Side-chain replacements in a minibinder against a Streptomyces SUKH-3 domain protein

The target was a SUKH-3 domain containing protein from Streptomyces.

Target sequence: MNQAHQAPQAPQAPGAAQTPPTRPARQPIDRLDVTRFSVAVDAALRDAGWQPGRWDMHRAEVWADTLRAHTSPAGHRHAVFPAAVEAWAEFGGLHIQPPGAGREIAPTPFRIDPLHGLHLARTLGDLGHALETEICPLGEESDGQALLTIDAEGRVYSLDHTGDWYLGPTLDAALSTLVTGALPARLARA

Starting binder sequence: MKFSEKLLEEIKKVLSISSRMYIDEFADILKHKLGLVLEEDELKELYIYFVKEGYISPNDVDFLD

Folding the sequences together gives this model.
């Protein structure tokens, strides 16, 4: 479990989700990707079953279909966008168990599986409205005590009982935050 | 509160994914995961109980106190 620090200022990056989800532009196999993650983060991801070039679009599309088919009791529907589908295709199904005591907080296990947020379309819709973006489930951390989410610009957040927390401007940065136990920033007034 | 300890423990297991939620999302989770459909008064009482116990971060502030 982590707690986010102060919330960053509202993200203003334009939506870049114009391309259909395919392979990431930064294919690790095509580029020697020893610098993508620190040694510790790379090791934790590989211990969970990740390797450069991992890509399961079939699983990602099944999850996208499942999320799109769901409607909350109040009629809210999930947003699904390329940043989410790409995250699921590369990291979906992983259960990452960070070793070590953490840089600032003790890291906890986390999973990439958007179905942990399936029933929360209303909550995520309201968060997206407040942040002027779309929010989609990504997974869970701390044995389900926090919901991991991703926005249309690829920013990643953790939602728990203490607040909404900003984990990083990209999935790679958020994975580093989670694995190393860096202290996330708390969002103001989400 | 009028719920058995056994039922409360089953709900805690289903709420292992602890996050912000509205009361209607809580009801949806109970129905989907446990087949449990409650009257409005019972649902509100149970929601407030789990908010106070720290398993739910409420989005429905009007139901608190």
């Amino acid at each position: 479990m982590n707690q986010a620090h102060q919330a960053p200022q509202a993200p203003q990056a334009p939506g870049a989700a114009q391309t259909p989800p395919t392979r990431p532009a930064r294919q690790p196999i095509d580029r020697l990707d020893v610098t993508r993650f620190s040694v510790a983060v790379d090791a934790a991801l590989r211990d969970a079953g990740w390797q450069p070039g991992r890509w399961d679009m079939h699983r990602a599309e099944v999850w996208a279909d499942t999320l799109r088919a769901h409607t909350s009791p109040a009629g809210h529907r999930h947003a699904v966008f390329p940043a989410a589908v790409e995250a699921w295709a590369e990291f979906g199904g992983l259960h990452i168990q960070p070793p070590g005591a953490g840089r600032e907080i003790a890291p906890t296990p986390f999973r990439i599986d958007p179905l942990h947020g399936l029933h929360l379309a209303r909550t995520l819709g309201d968060l997206g409205h407040a942040l002027e973006t779309e929010i989609c489930p990504l997974g869970e951390e701390s044995d389900g005590q926090a919901l991991l989410t991703i926005d249309a610009e690829g920013r990643v957040y953790s939602l728990d009982h203490t607040g909404d927390w900003y984990l990083g401007p990209t999935l790679d940065a958020a994975l580093s935050t989670l694995v190393t136990g860096a202290l996330p920033a708390r969002l103001a007034r989400a | 509160m009028k719920f058995s300890e056994k039922l409360l423990e089953e709900i805690k297991k289903v709420l292992s994914i602890s996050s912000r939620m509205y009361i209607d999302e809580f009801a949806d989770i109970l129905k989907h995961k446990l087949g449990l459909v409650l009257e409005e008064d019972e649902l509100k009482e149970l929601y407030i109980y789990f908010v106070k116990e720290g398993y739910i971060s409420p989005n429905d502030v009007d139901f608190l106190d």

All structures, and all effects of replacements on binding, were computed rather than measured.

1. The first design combined I17M, R20A and D24E. Binder Ile17, in helix 1, had contacted target His116 and Gly144, while loop residue Arg20 and helix 2 residue Asp24 had formed salt bridges with target Asp164 and Arg122, respectively. Predicted binding was reduced, so the starting sequence remained the baseline. Met17 preserved its contacts and Glu24 its salt bridge, leaving the bridge lost at Ala20 as the likeliest cause.

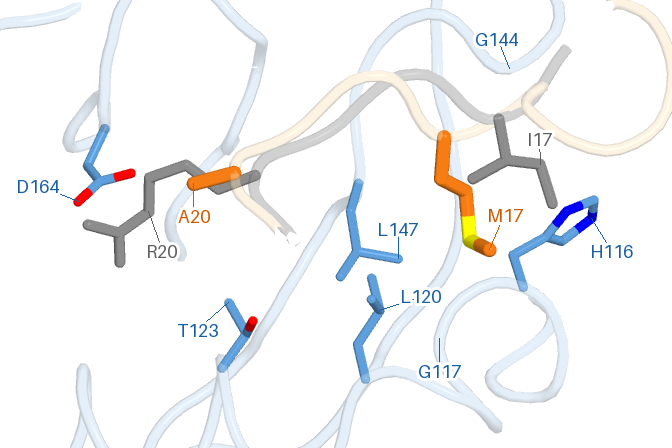
I17M and R20A near target His116, Gly144 and Asp164, with old side chains gray, new ones orange and target residues blue. These views use one predicted model apiece and draw its polar contacts as dashes; the discussion ignores those that don't recur across predictions.

2. D24R and K33Q altered helix 2, where Asp24 had contacted target Pro73 and Arg122, and Lys33 had grazed target His119. The predicted effect was strongly negative. No reliable binding position emerged, possibly because Arg24 turned attraction to target Arg122 into repulsion.

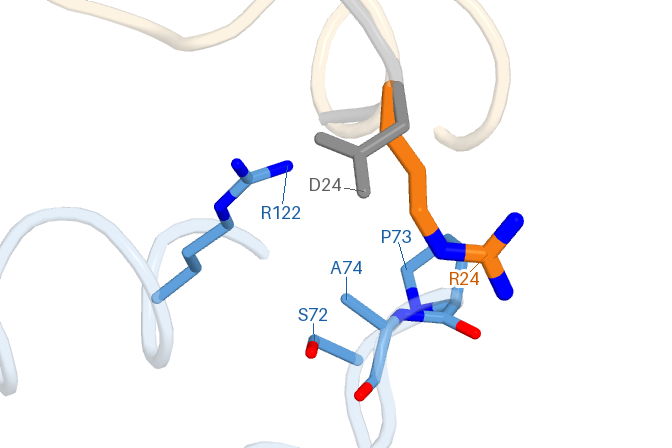
D24R overlaid on the baseline pose, near target Pro73 and Arg122.

3. R20F and S57R replaced two loop residues: Arg20, against target Thr123 and Asp164, and Ser57, against target His161. A predicted loss followed. Phe20 lay against target Arg189, while Arg57 took over the Asp164 salt bridge and hydrogen-bonded to the target backbone. Removing Arg20, or placing Arg57 near the like charge of target Arg186, may have outweighed these contacts.

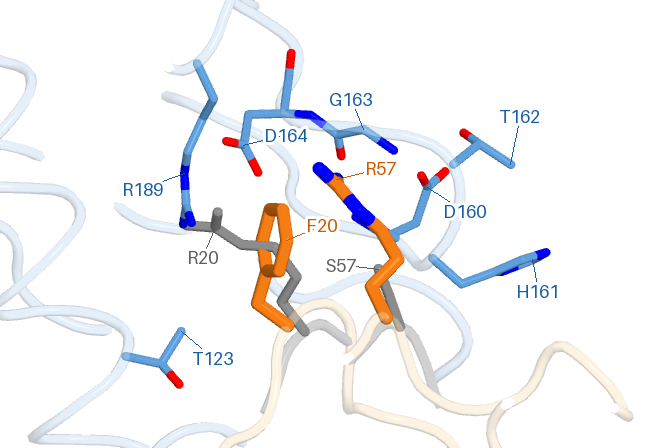
S57R and R20F with target His161, Asp164 and Arg189.

4. S18T was paired with E25I. The backbone of loop residue Ser18 had bonded to target Gly144; Glu25, in helix 2, had hydrogen-bonded to target Thr123 and the backbone of Arg122 and Thr123. Predicted binding fell sharply, and the binder could not be placed with confidence. Isoleucine's side chain cannot accept hydrogen bonds, which probably contributed.

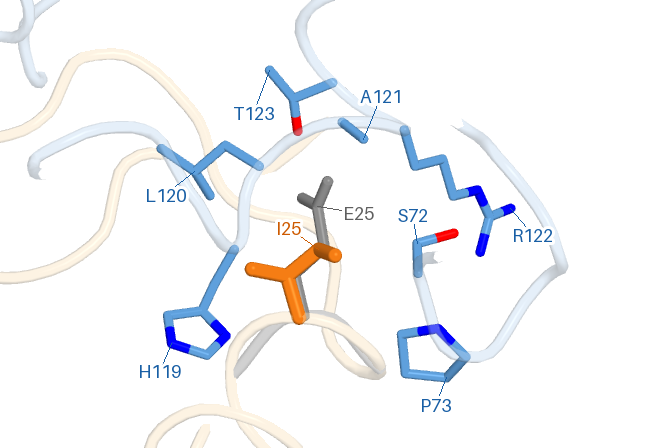
E25I overlaid on the baseline pose, near target Arg122 and Thr123.

5. I17K and H32K introduced lysines where binder Ile17 had rested on target His116 and binder His32, in helix 2, on target His119. The pair was predicted to weaken binding. Both lysines retained those partners, but Lys17 lost the backbone hydrogen bond to target Gly144, suggesting a poorer fit than isoleucine.

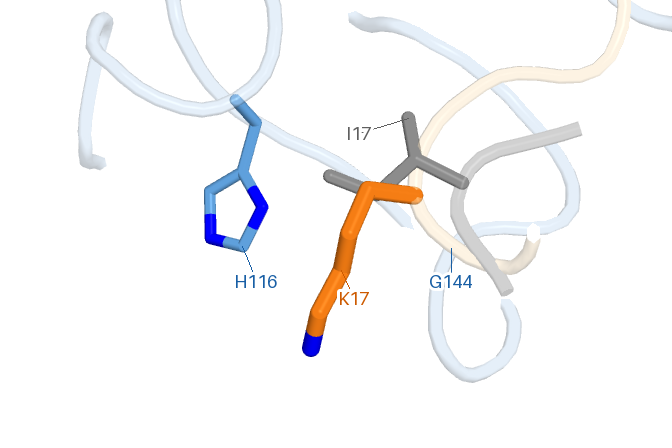
I17K with target His116 and Gly144.

6. D28P and I29S changed neighbors in helix 2. Asp28 had touched target Pro73 and hydrogen-bonded to target His119, which Ile29 also contacted. Predicted binding improved, and this design became the baseline. Pro28 rested on target His119, Ser29 made little contact, and the binder shifted: its Lys13 paired with target Asp143, its Ser16 formed a backbone bond with target His161, and its Ile17 left target His116 and Gly144. Proline's compact ring may have favored this seating, although neither replacement was tested alone.

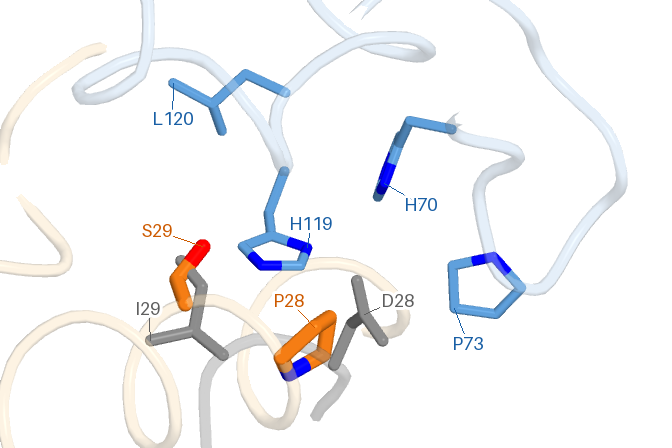
D28P and I29S with target Pro73, His119 and Leu120.

7. E25Y and H32M replaced the glutamate bonded to target Arg122 and Thr123 and the histidine lying against target Leu118 and His119. The predicted loss was large, with no dependable model of the complex. Tyrosine, like isoleucine, presumably could not reproduce the carboxylate's hold on the target backbone.

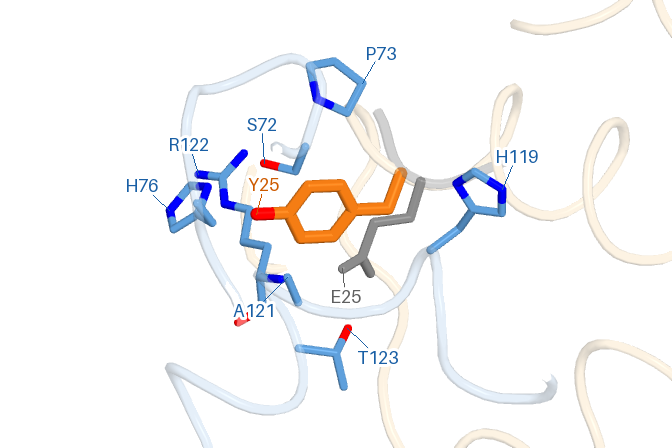
E25Y overlaid on the baseline pose, near target Ala121, Arg122 and Thr123.

8. I17K was combined with Y22I. In the shifted baseline, Ile17 had nestled against target Leu120, Gln145 and Leu147, and loop residue Tyr22 against target Arg122 and Thr123. The design was predicted to diminish binding greatly, and its placement was uncertain. A charge beside the leucines and the loss of aromatic packing were both plausible causes.

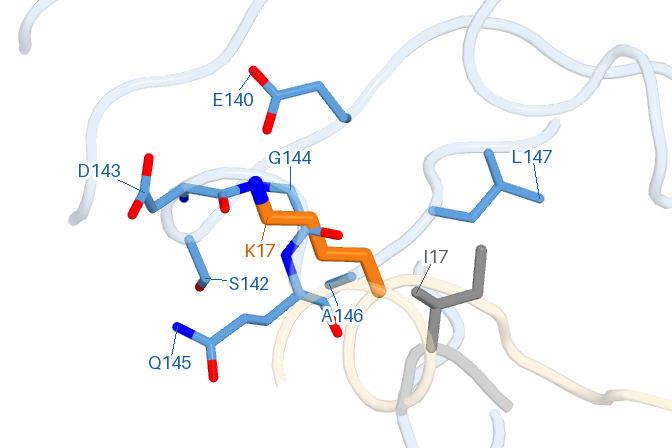
I17K overlaid on the baseline pose, near target Gln145 and Leu147.

9. R20A and Y22I removed the binder arginine paired with target Asp126 and Asp164 and the tyrosine lying on target Arg122 and Thr123. Predicted binding was much reduced. No trustworthy pose remained, suggesting that this loop's charge, its aromatic ring or both helped anchor the binder.

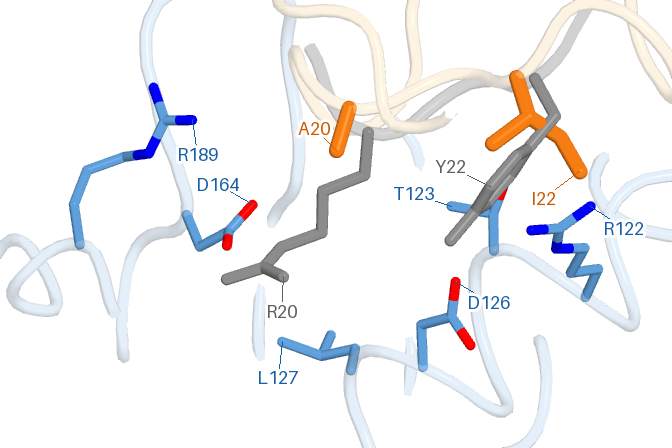
R20A and Y22I with target Arg122, Thr123, Asp126 and Asp164.

10. P28D restored the original aspartate alongside H32F; both outgoing residues had contacted target His119. The predicted effect was negative. Asp28 touched target Pro73 and His119, but Phe32 found no stable partner and binder Lys13 lost its salt bridge. Reduced packing around target His119 may have contributed.

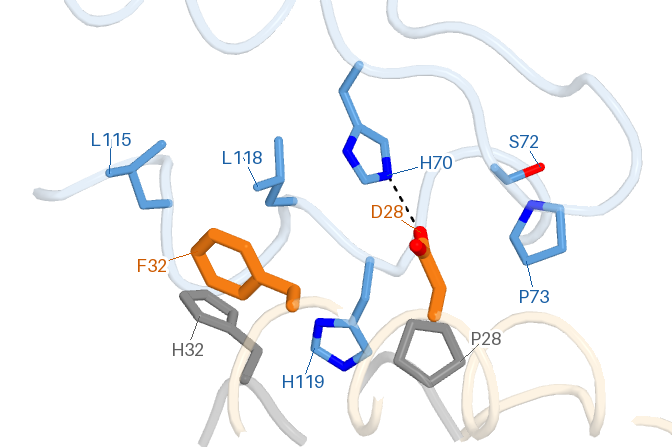
P28D and H32F with target Pro73, Leu118 and His119.

11. S18E and S29I replaced lightly engaged serines, the first near target Thr123, Asp160 and His161, the second near target His119 and Leu120. A large predicted loss resulted, leaving the binder's position unresolved. Repulsion between Glu18 and target Asp160 was one possible explanation.

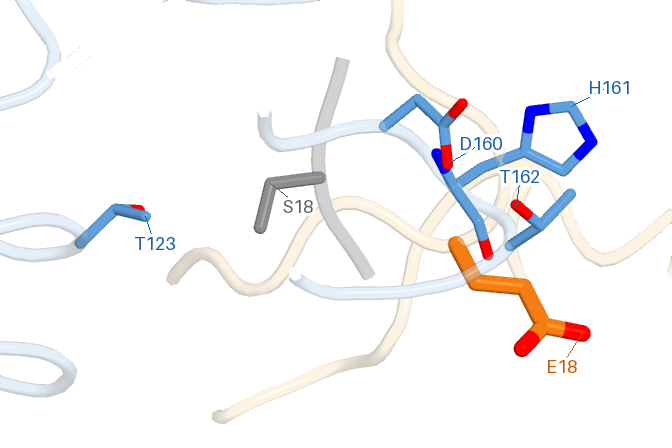
S18E overlaid on the baseline pose, near target Asp160 and His161.

12. S29I was next paired with V61K. Ser29 had only brushed target His119 and Leu120, and loop residue Val61 had no lasting contact. The predicted effect was positive, and both replacements entered the baseline. Ile29 packed against both target residues, Lys61 grazed target Arg122, and binder Ser19 and Tyr22 gained hydrogen bonds to target Asp160 and Asp126, respectively, although binder Lys13 lost its salt bridge. Added nonpolar packing may have helped, and the contrast with design 11 pointed to S18E as the liability there.

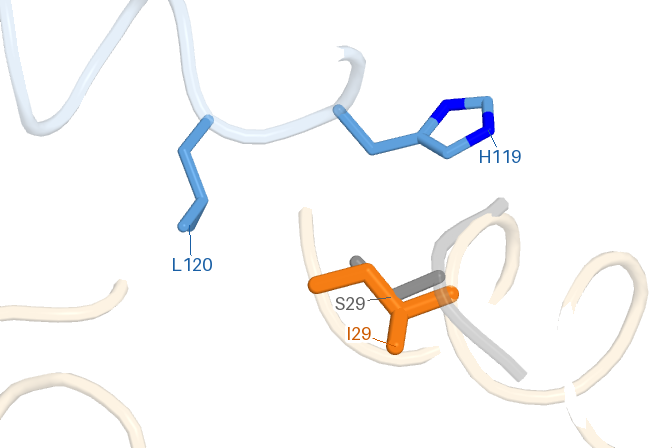
S29I with target His119 and Leu120.

13. I17H, E25V and I29K changed residues that had all touched target Leu120, with Glu25 also bonded to target Arg122 and Thr123. Together they were predicted to weaken binding severely, and no convincing complex formed. Losing the carboxylate again was a likely cause, though polar side chains beside the leucine could also have mattered.

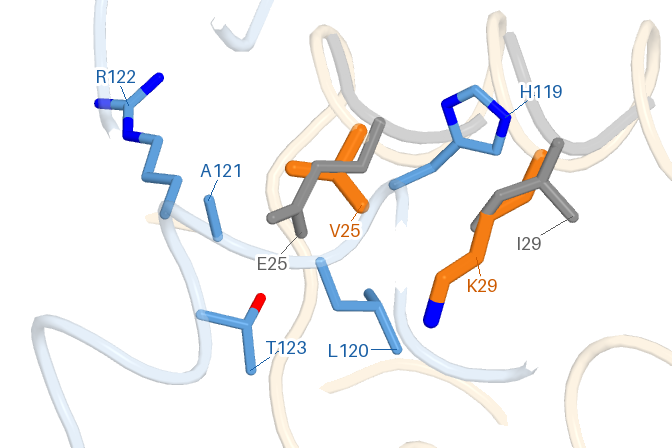
E25V and I29K overlaid on the baseline pose, near target Leu120 and Arg122.

14. D24W and K61Y introduced aromatic rings near target Arg122, which Asp24 had held in a salt bridge and Lys61 had skimmed. Predicted binding dropped steeply, without a reliable pose. As with D24R, removing the arginine's acidic partner was the probable reason.

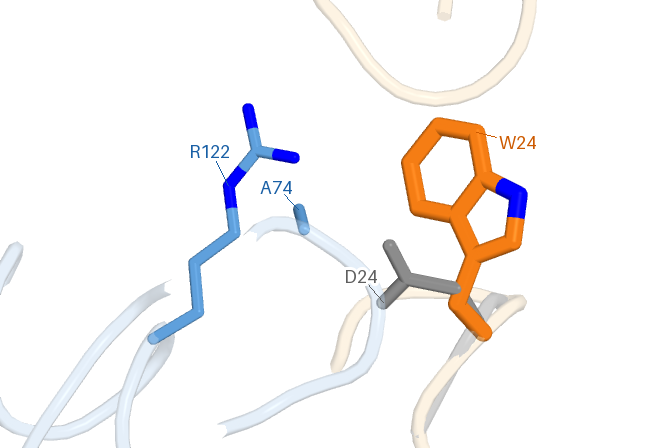
D24W with target Ala74 and Arg122.

15. K13A and I17K altered helix 1, where Lys13 had lightly touched target Gly144 and Gln145, and Ile17 had lain against target Leu120 and Gln145. The predicted effect was strongly negative, and new contacts could not be assigned. Every design containing Lys17 had fared worse, consistent with a preference for isoleucine there.

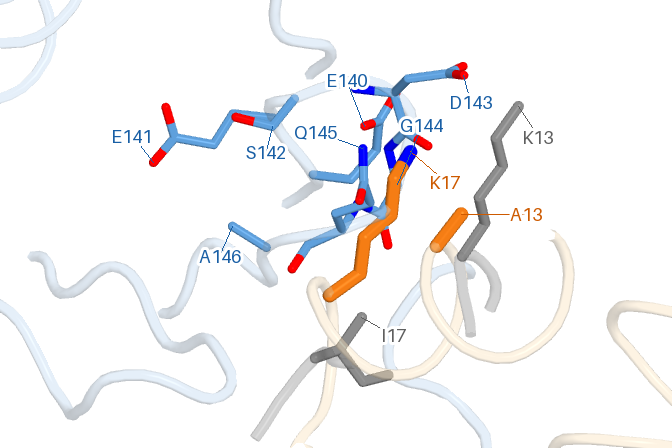
I17K and K13A overlaid on the baseline pose, near target Gly144 and Gln145.

16. M21W, I29S and Y55L were made together. Loop residues Met21 and Tyr55 had contacted target Leu120 and His161, respectively, and Ile29 had contacted target His119 and Leu120. The result was a predicted gain, and all three were kept. Trp21 stayed against target Leu120, while Ser29 and Leu55 made only glancing contacts. Binder Ser16, Ile17 and Asp24 gained packing against target Gln145, Leu147 and Pro73, respectively. The large indole may have compensated for the smaller residue at position 29, but the individual effects were not separated.

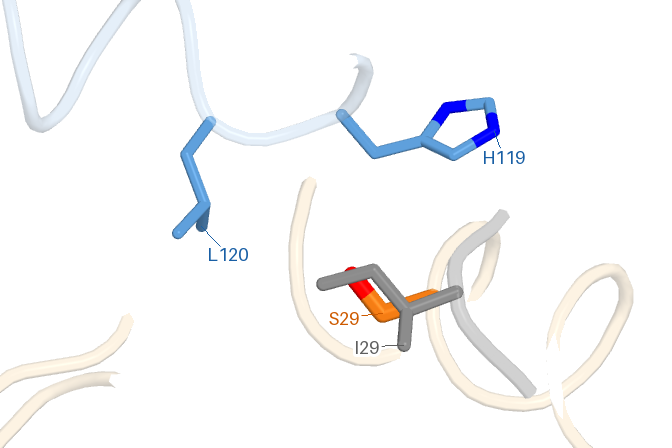
I29S with target His119 and Leu120.

Design 16 was the best overall, with predicted binding greatly improved over the start. It carried M21W, D28P, I29S, Y55L and V61K, and its interface was modelled with confidence.

Final binder sequence: MKFSEKLLEEIKKVLSISSRWYIDEFAPSLKHKLGLVLEEDELKELYIYFVKEGLISPNDKDFLD

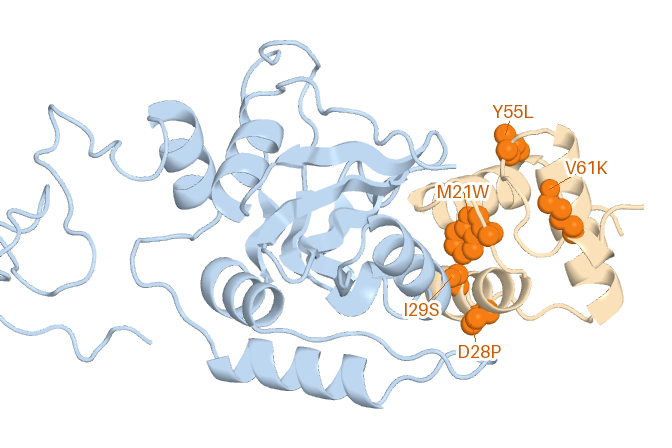
The final complex, with the target pale blue, the binder pale orange and side chains differing from the start as orange spheres.

Because replacements always came in groups, preferences at single positions remained inferences. The predictions favored a binder with glutamate at position 25 to hydrogen-bond to the backbone of target Ala121 through Thr123, an acid at 24 to pair with target Arg122, and tyrosine at 22 against target Arg122 and Asp126. They also favored nonpolar packing, with binder Ile17 against target Leu120 and Leu147 and binder Trp21 against the same Leu120. Binder Pro28 and His32 covered target His119, while binder Ser16 and Ser19 supplied backbone bonds to target His161 and Asp160. Position 29 accommodated serine or isoleucine, depending on the accompanying replacements. The predictions disfavored designs that removed the binder's acids at 24 or 25, replaced its Arg20 or Tyr22, or placed lysine at 17 or glutamate at 18.